A methionine on one of the target's helices is the landmark of this site, with two loops of the starting binder resting against it. The target is a PepSY domain-containing protein from Roseobacteraceae, and the binder is a 114-residue nanobody.

Target sequence: MSKLLLSTAAVLMLAAPAFAEDMKCNVPDQTTWMSQEDLTTMYVEQGYEVKNIKIDEGCYEIYGIDANGERVEIYVDPVTGIPVDAMSEESSDS

Starting nanobody: QVQLVESGGGLVQAGGSLRLSCAASGSISSVHAAGWYRQAPGKQRELVAAINSHNVMDYADSVKGRFTLSRDNAKNTVYLQMNSLKPEDTAVYYCNVFYNGQYWGQGTQVTVSS

Predicted starting complex, target first:
Amino acid sequence: MSKLLLSTAAVLMLAAPAFAEDMKCNVPDQTTWMSQEDLTTMYVEQGYEVKNIKIDEGCYEIYGIDANGERVEIYVDPVTGIPVDAMSEESSDS
Amino acid sequence: QVQLVESGGGLVQAGGSLRLSCAASGSISSVHAAGWYRQAPGKQRELVAAINSHNVMDYADSVKGRFTLSRDNAKNTVYLQMNSLKPEDTAVYYCNVFYNGQYWGQGTQVTVSS
């Protein structure tokens, strides 16, 4: 009879608690996302050179070169393509 | 080319409401996206809400259910209705549009007192 008590499965390592709260973006319905082609076009028009786009933390993450020639990694809202943070203070490899 | 003018900020008690407006001086009928950012003292400017060219909206988790974004293309205006305001919503709010470049408003201060 004890087999029924495994519901500690509820503890379910189910990553549930981290999913929505720790991610930068939380848009699970991917039918609303921009295509990567459209996202690339949007940023190339801004003077970026887009090298790659990945999905990370629920966002698109753009890898590329900005208009100043510096390498960048930009997390963008996957629905709108707008950066989720106005960022970039680091730049420093000291 | 596009100038953005925000209005509607101010001081409000916790639990109160404010409505921000962002009026564009040029056409924004075909922008890729429009949205609102906010920046609290000592923090990075963060995206609060955005709407794409198909009127699909996305919100930061911290404001979902409390803030409502809308767009009136006939008036070239984007609105942010902010309800159930909390002290942690205190920030300068910036309008942003993405159309052949990013365009920023001057910012409007929102202060929520407890």

All structures and outcomes here come from prediction, and none from measurement. Numbering runs sequentially along each chain and follows no antibody scheme.

At the start, the nanobody's binding loops CDR1 and CDR3 meet the target helix bearing Met42 and Gln46, while CDR2 and the framework cover the target stretch from Asp77 to Ala86. Each mutant is built on and compared with the working design, the best so far.

## Mutant 1: Asn100Arg

Binder Asn100, in CDR3, only grazes target Gln46. The predicted consequence of Asn100Arg for complex formation is negligible, and it is not kept. The arginine brushes target Glu45, and framework Leu47 gains contact with target Ile82. Opposite charges could pair here, but so light a touch probably offers little.

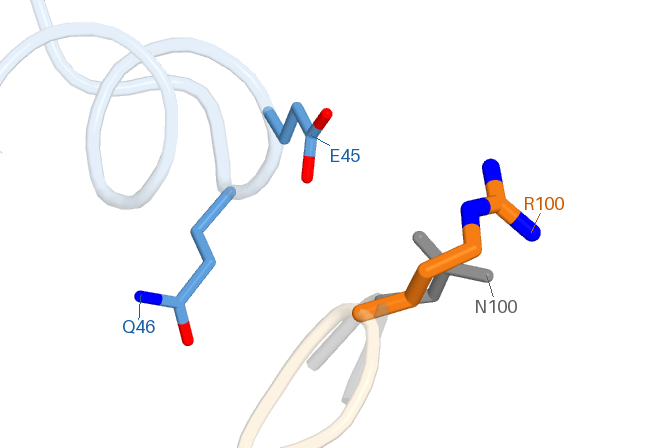
Asn100Arg beside target Glu45 and Gln46, with the old side chain gray, the new one orange and target residues blue. In every panel, a dashed line is a polar contact in that particular model; the text counts only contacts that most of the models share.

## Mutant 2: His32Tyr

Binder His32, in CDR1, rests on target Met42. The His32Tyr mutant is predicted to bind about as tightly as the working design, which stays unchanged. The larger ring reaches both Met42 and Gln46. Binder Gln102 gains a hydrogen bond to the backbone of target Met87 while binder Lys64 loses one to that of target Asn26, so gains and losses may cancel.

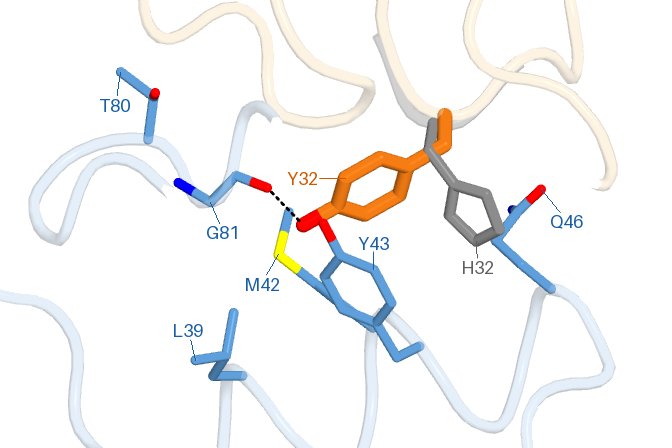
His32Tyr near target Met42, Tyr43 and Gln46, with the old binder overlaid on the new pose.

## Mutant 3: Asn100Pro + Gly101Ala

In CDR3, Asn100 skims target Gln46 and Gly101 hydrogen-bonds to it through the backbone. Our model suggests that the pair leaves recognition of the target essentially unaffected, and neither is retained. Pro100 lies against target Glu45 and binder Phe98 reaches target Ile82, but Ala101 only brushes Gln46 and the Lys64 bond is lost. Added packing seems to offset lost hydrogen bonding.

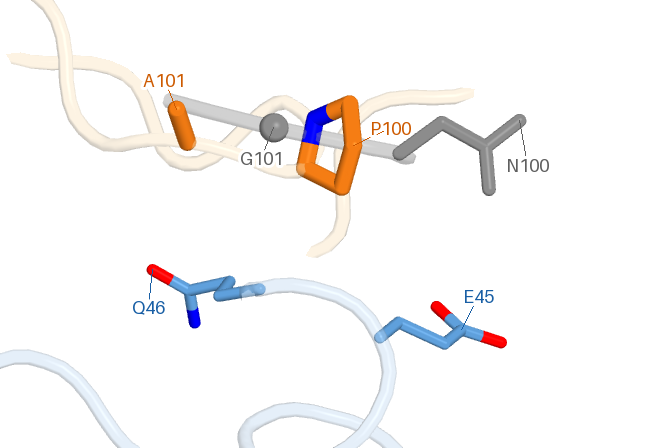
Asn100Pro + Gly101Ala beside target Glu45 and Gln46.

## Mutant 4: Asp58Tyr

Binder Asp58, in CDR2, sits against target Asp77, placing like charges together. Computed against the working design, Asp58Tyr is negative for binding and is dropped. The mutant cannot be placed reliably, so its contacts are unknown. Removing repulsion looks attractive, but a bulky ring may not fit here.

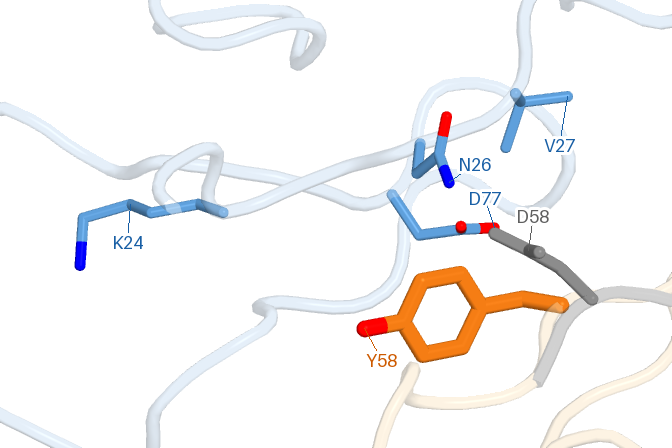
Asp58Tyr overlaid on the earlier pose, near target Lys24, Asn26 and Asp77.

## Mutant 5: Val56Tyr

Binder Val56, in CDR2, touches target Thr32 and Val79. For complex formation, Val56Tyr brings a predicted gain, and this mutant becomes the working design.

The tyrosine lies against target Trp33, Met34 and Val79 and hydrogen-bonds to Asp38 and the Ser35 backbone. A ring tipped with a hydroxyl plausibly suits this mixed greasy and polar patch, which valine is too short to span. The pose also shifts: binder His32 and His54 reach target Gln46 and Asp38, and binder Asn52 bonds to the backbone of target Thr80, while framework Tyr37 leaves target Ile82 and Pro83.

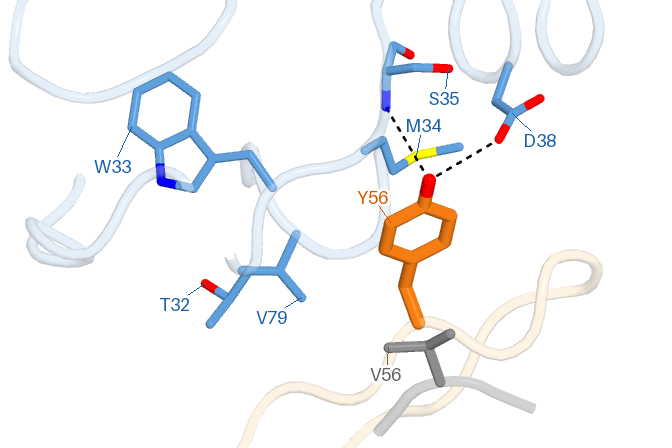
Val56Tyr among target Trp33, Met34, Ser35, Asp38 and Val79, with the old binder overlaid on the new pose.

## Mutant 6: His32Tyr + Asn100Arg

Binder His32 now contacts target Met42 and Gln46, while Asn100 still grazes Gln46. The double mutant is predicted to bind more tightly than the working design, and both mutations are carried forward.

Arg100 lies along Gln46 and forms hydrogen bonds with it that involve the backbone of each partner. Tyr32 keeps only a light touch on Gln46, and binder Asn52 and His54 settle onto Met42. The arginine's contacts are suggestive, but neither mutation is tested alone in this background. Both were neutral earlier, so the benefit may depend on their pairing or on the pose that came with Tyr56.

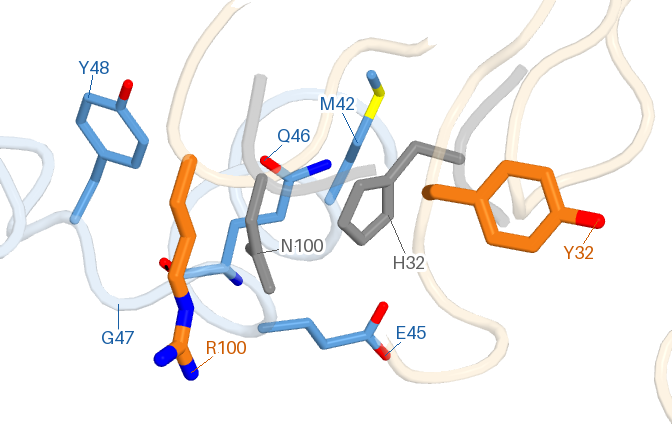
His32Tyr + Asn100Arg around target Met42, Glu45, Gln46 and Tyr48.

## Mutant 7: Phe98Ser

Binder Phe98, in CDR3, nestles among target Met42, Tyr43, Gln46, Tyr48 and Pro83, and its backbone hydrogen-bonds to Gln46. Our model suggests that Phe98Ser hinders recognition, so phenylalanine stays. Serine makes no lasting contact, and new touches on target Met87 and Val79 elsewhere do not compensate. A small polar side chain presumably leaves this largely hydrophobic pocket empty.

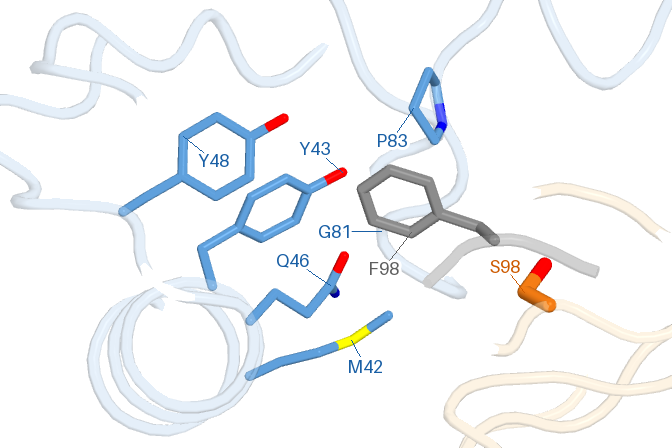
Phe98Ser amid target Met42, Tyr43, Gln46, Tyr48 and Pro83.

## Mutant 8: Gln102His

Binder Gln102, in CDR3, leans on target Ala86. Relative to the working design, the computed outcome of Gln102His is positive for binding, and the mutation is adopted.

Histidine keeps the Ala86 contact, adds target Pro83, and hydrogen-bonds to Asp85 and the Pro83 backbone. Its compact ring offers a flat face and polar nitrogens, which likely suits these small nonpolar residues and nearby oxygens. Elsewhere, binder His54 gains a hydrogen bond to target Glu45, and Tyr56 leaves target Trp33.

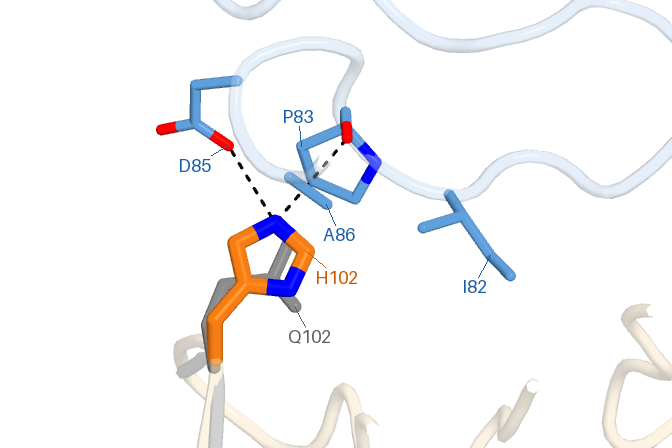
Gln102His beside target Pro83, Asp85 and Ala86.

## Mutant 9: Tyr99Leu

Binder Tyr99, in CDR3, lies against target Gln46. The predicted effect of Tyr99Leu on complex formation is a large loss, and it is discarded. Leucine holds no stable contact and the pose moves. Binder Val31 loses its hold on target Glu45 and Gln46, and Asn52 leaves Met42. The tyrosine may therefore brace neighbouring loops as well as touching the target.

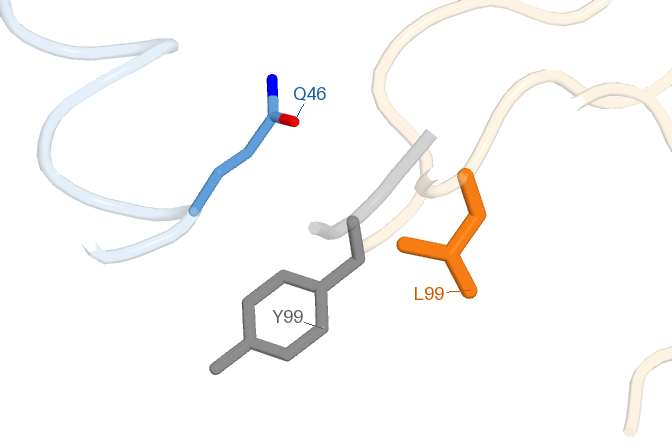
Tyr99Leu beside target Gln46.

## Mutant 10: Phe98Ser

With His102 in place, binder Phe98 occupies the same pocket between target Met42, Tyr43, Gln46, Tyr48 and Pro83. This Phe98Ser mutant is expected to bind far less tightly than the working design and is set aside. No dependable pose emerges, which suggests that His102 cannot stand in for the phenyl ring.

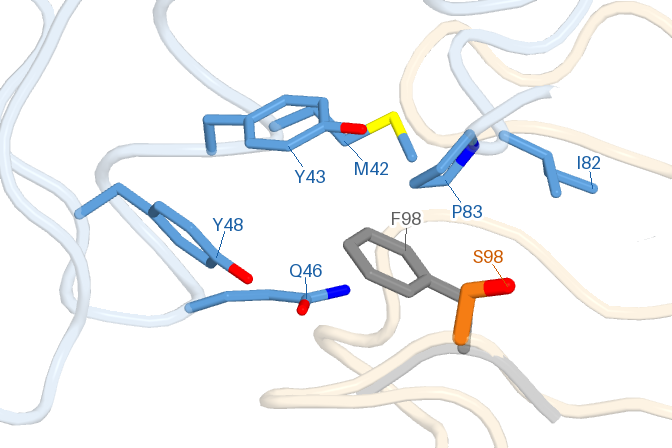
Phe98Ser overlaid on the earlier pose, near target Met42, Tyr43, Tyr48 and Pro83.

## Mutant 11: Phe98Ser + Tyr99Leu

Binder Phe98 fills its pocket, and Tyr99 flanks target Gln46. Our model suggests that replacing both severely hinders recognition, and neither mutation is kept. Ser98 loses touch with the target and Leu99 only skims Gln46. The pose shifts, undoing the Val31 contacts and the bond from His54 to target Glu45. This agrees with the large predicted loss for each mutation alone.

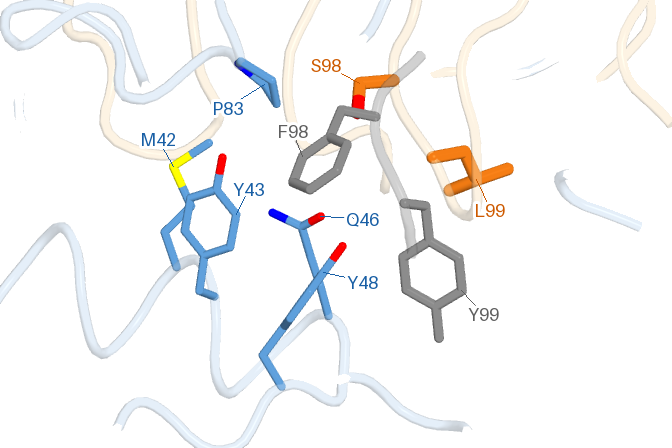
Phe98Ser + Tyr99Leu near target Met42, Tyr43, Gln46, Tyr48 and Pro83.

## Mutant 12: Met57Ile

Binder Met57, in CDR2, makes glancing contact with target Val79 and Thr80. Set against the working design, Met57Ile is computed to be flat for binding, so methionine remains. Isoleucine just brushes Val79. This position seems too peripheral for the hydrophobic swap to matter.

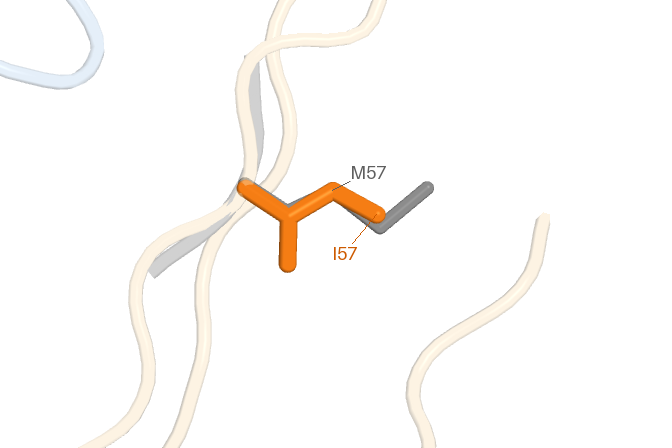
Met57Ile, with no target residue close enough to be drawn.

## Mutant 13: Asp58Ser + Tyr99Leu

Binder Asp58 rests on target Val79, still close to Asp77, and Tyr99 contacts target Gln46. The predicted consequence for complex formation is a large loss, and both mutations are dropped. Ser58 keeps the Val79 contact without the like charge, but Leu99 only grazes Gln46, and Val31 and Asn52 again lose contacts on the helix. Tyr99Leu alone could account for this, leaving the serine's own effect unknown.

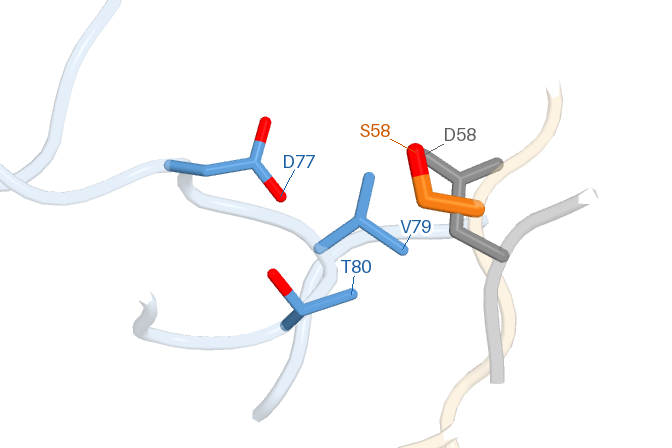
Asp58Ser near target Asp77, Val79 and Thr80.

## Mutant 14: Asp58Ser + Phe98Ser

Binder Asp58 lies by target Asp77 and Val79, and Phe98 sits in the pocket beside target Tyr43. The double mutant is predicted to bind much less tightly than the working design and is not pursued. Its position on the target is too uncertain to describe. Any relief of charge repulsion apparently cannot make up for losing Phe98.

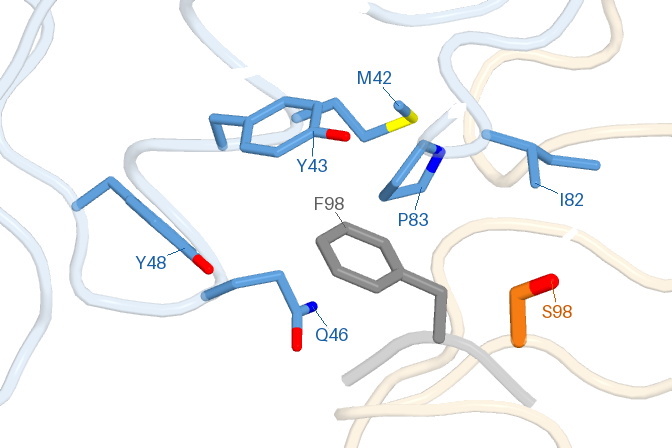
Phe98Ser near target Met42, Tyr43, Gln46, Tyr48 and Pro83.

## Mutant 15: Asn52Leu

Binder Asn52, in CDR2, touches target Met42 and Thr80 and hydrogen-bonds to the Thr80 backbone. Our model suggests that Asn52Leu strongly hinders recognition, so asparagine stays. The mutant has no trustworthy pose. Leucine is of broadly similar size but its side chain cannot hydrogen-bond, and it may leave a target backbone group buried without a partner.

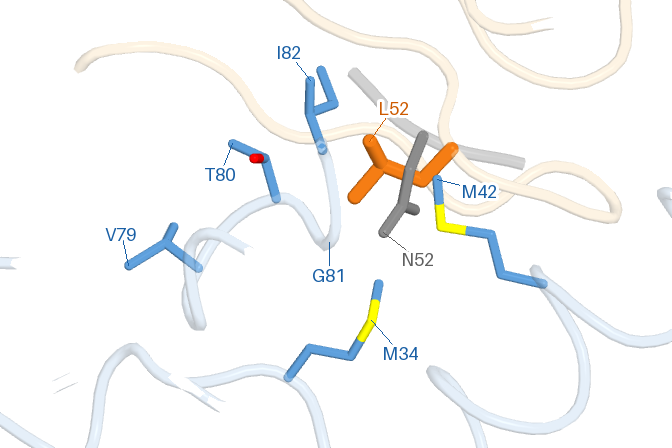
Asn52Leu near target Met34, Met42, Val79, Thr80 and Ile82.

## Mutant 16: Phe98Ser + Gly101Arg

Binder Phe98 contacts the pocket lined by target Tyr43 and Tyr48, while Gly101 just reaches Tyr48. Compared with the working design, the computed outcome is strongly negative for binding, and the pair is discarded. Neither new residue stays in contact with the target, and the pose shifts at the expense of Val31 and His54 contacts. Phe98Ser is costly by itself, so Gly101Arg cannot be judged separately.

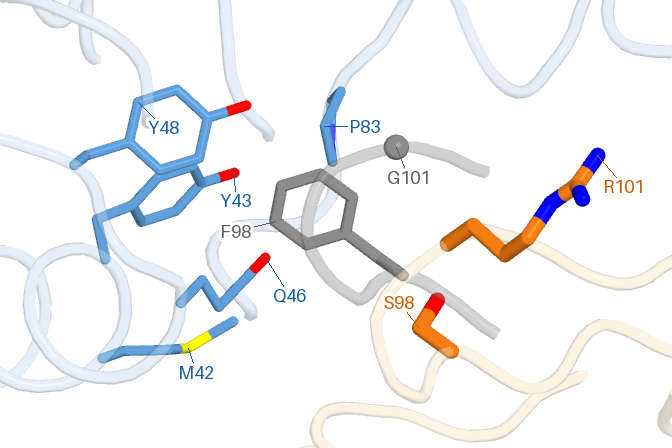
Phe98Ser + Gly101Arg near target Met42, Tyr43, Gln46, Tyr48 and Pro83.

## Mutant 17: Ser53Asn + Met57Leu

In CDR2, Ser53 lightly touches target Met42 and Glu45, and Met57 skims target Val79 and Thr80. The pair brings a large predicted loss in complex formation and is not kept. Asn53 hydrogen-bonds to Glu45, and Leu57 brushes Val79. However, Val31 loses its Glu45 and Gln46 contacts, and Phe98 its backbone bond to Gln46. The new bond may come at the cost of that network, though neither mutation is tested alone.

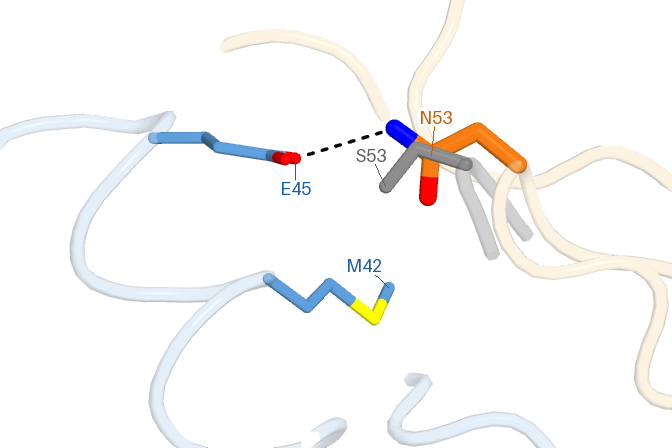
Ser53Asn beside target Met42 and Glu45.

## The resulting design

The best design overall is mutant 8, which carries His32Tyr + Val56Tyr + Asn100Arg + Gln102His. It is predicted to bind far better than the starting nanobody, and its interface is modelled with confidence.

Final sequence: QVQLVESGGGLVQAGGSLRLSCAASGSISSVYAAGWYRQAPGKQRELVAAINSHNYMDYADSVKGRFTLSRDNAKNTVYLQMNSLKPEDTAVYYCNVFYRGHYWGQGTQVTVSS

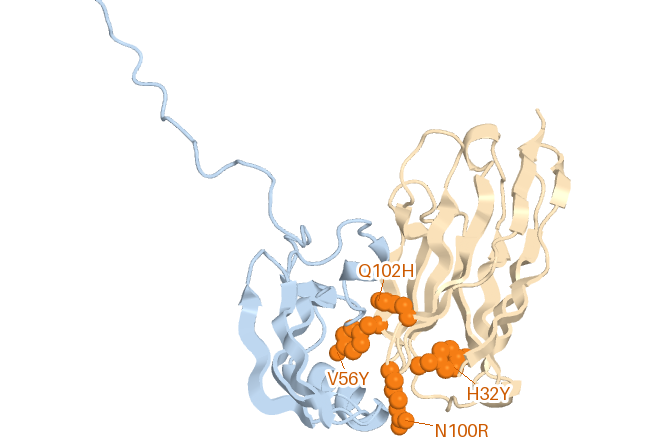
The whole final complex, with the target pale blue, the binder pale orange and side chains that differ from the start as orange spheres.

## What this target wants

The predictions favor a binder built around the helix bearing target Met42 and Gln46. Binder position 98 wants a large hydrophobic ring, here phenylalanine, in the pocket those residues form with Tyr43, Tyr48 and Pro83. Target Gln46 is held by binder Tyr99 and by backbone hydrogen bonds from Val31, Phe98 and Arg100. Arg100 is favored together with Tyr32, once Tyr56 is present.

Around this core, the predictions favor side chains that both pack and hydrogen-bond. Binder Tyr56 does so at target Met34 and Asp38, His102 at Pro83, Asp85 and Ala86, Asn52 at Met42 and Thr80, and His54 at Thr41, Met42 and Glu45.

They argue against serine at binder position 98, leucine at 99 or 52, tyrosine at 58, and Ser53Asn combined with Met57Leu. Position 57 tolerates isoleucine. Binder Asp58 still faces a like charge in target Asp77, and whether a small neutral residue alone would help there remains open.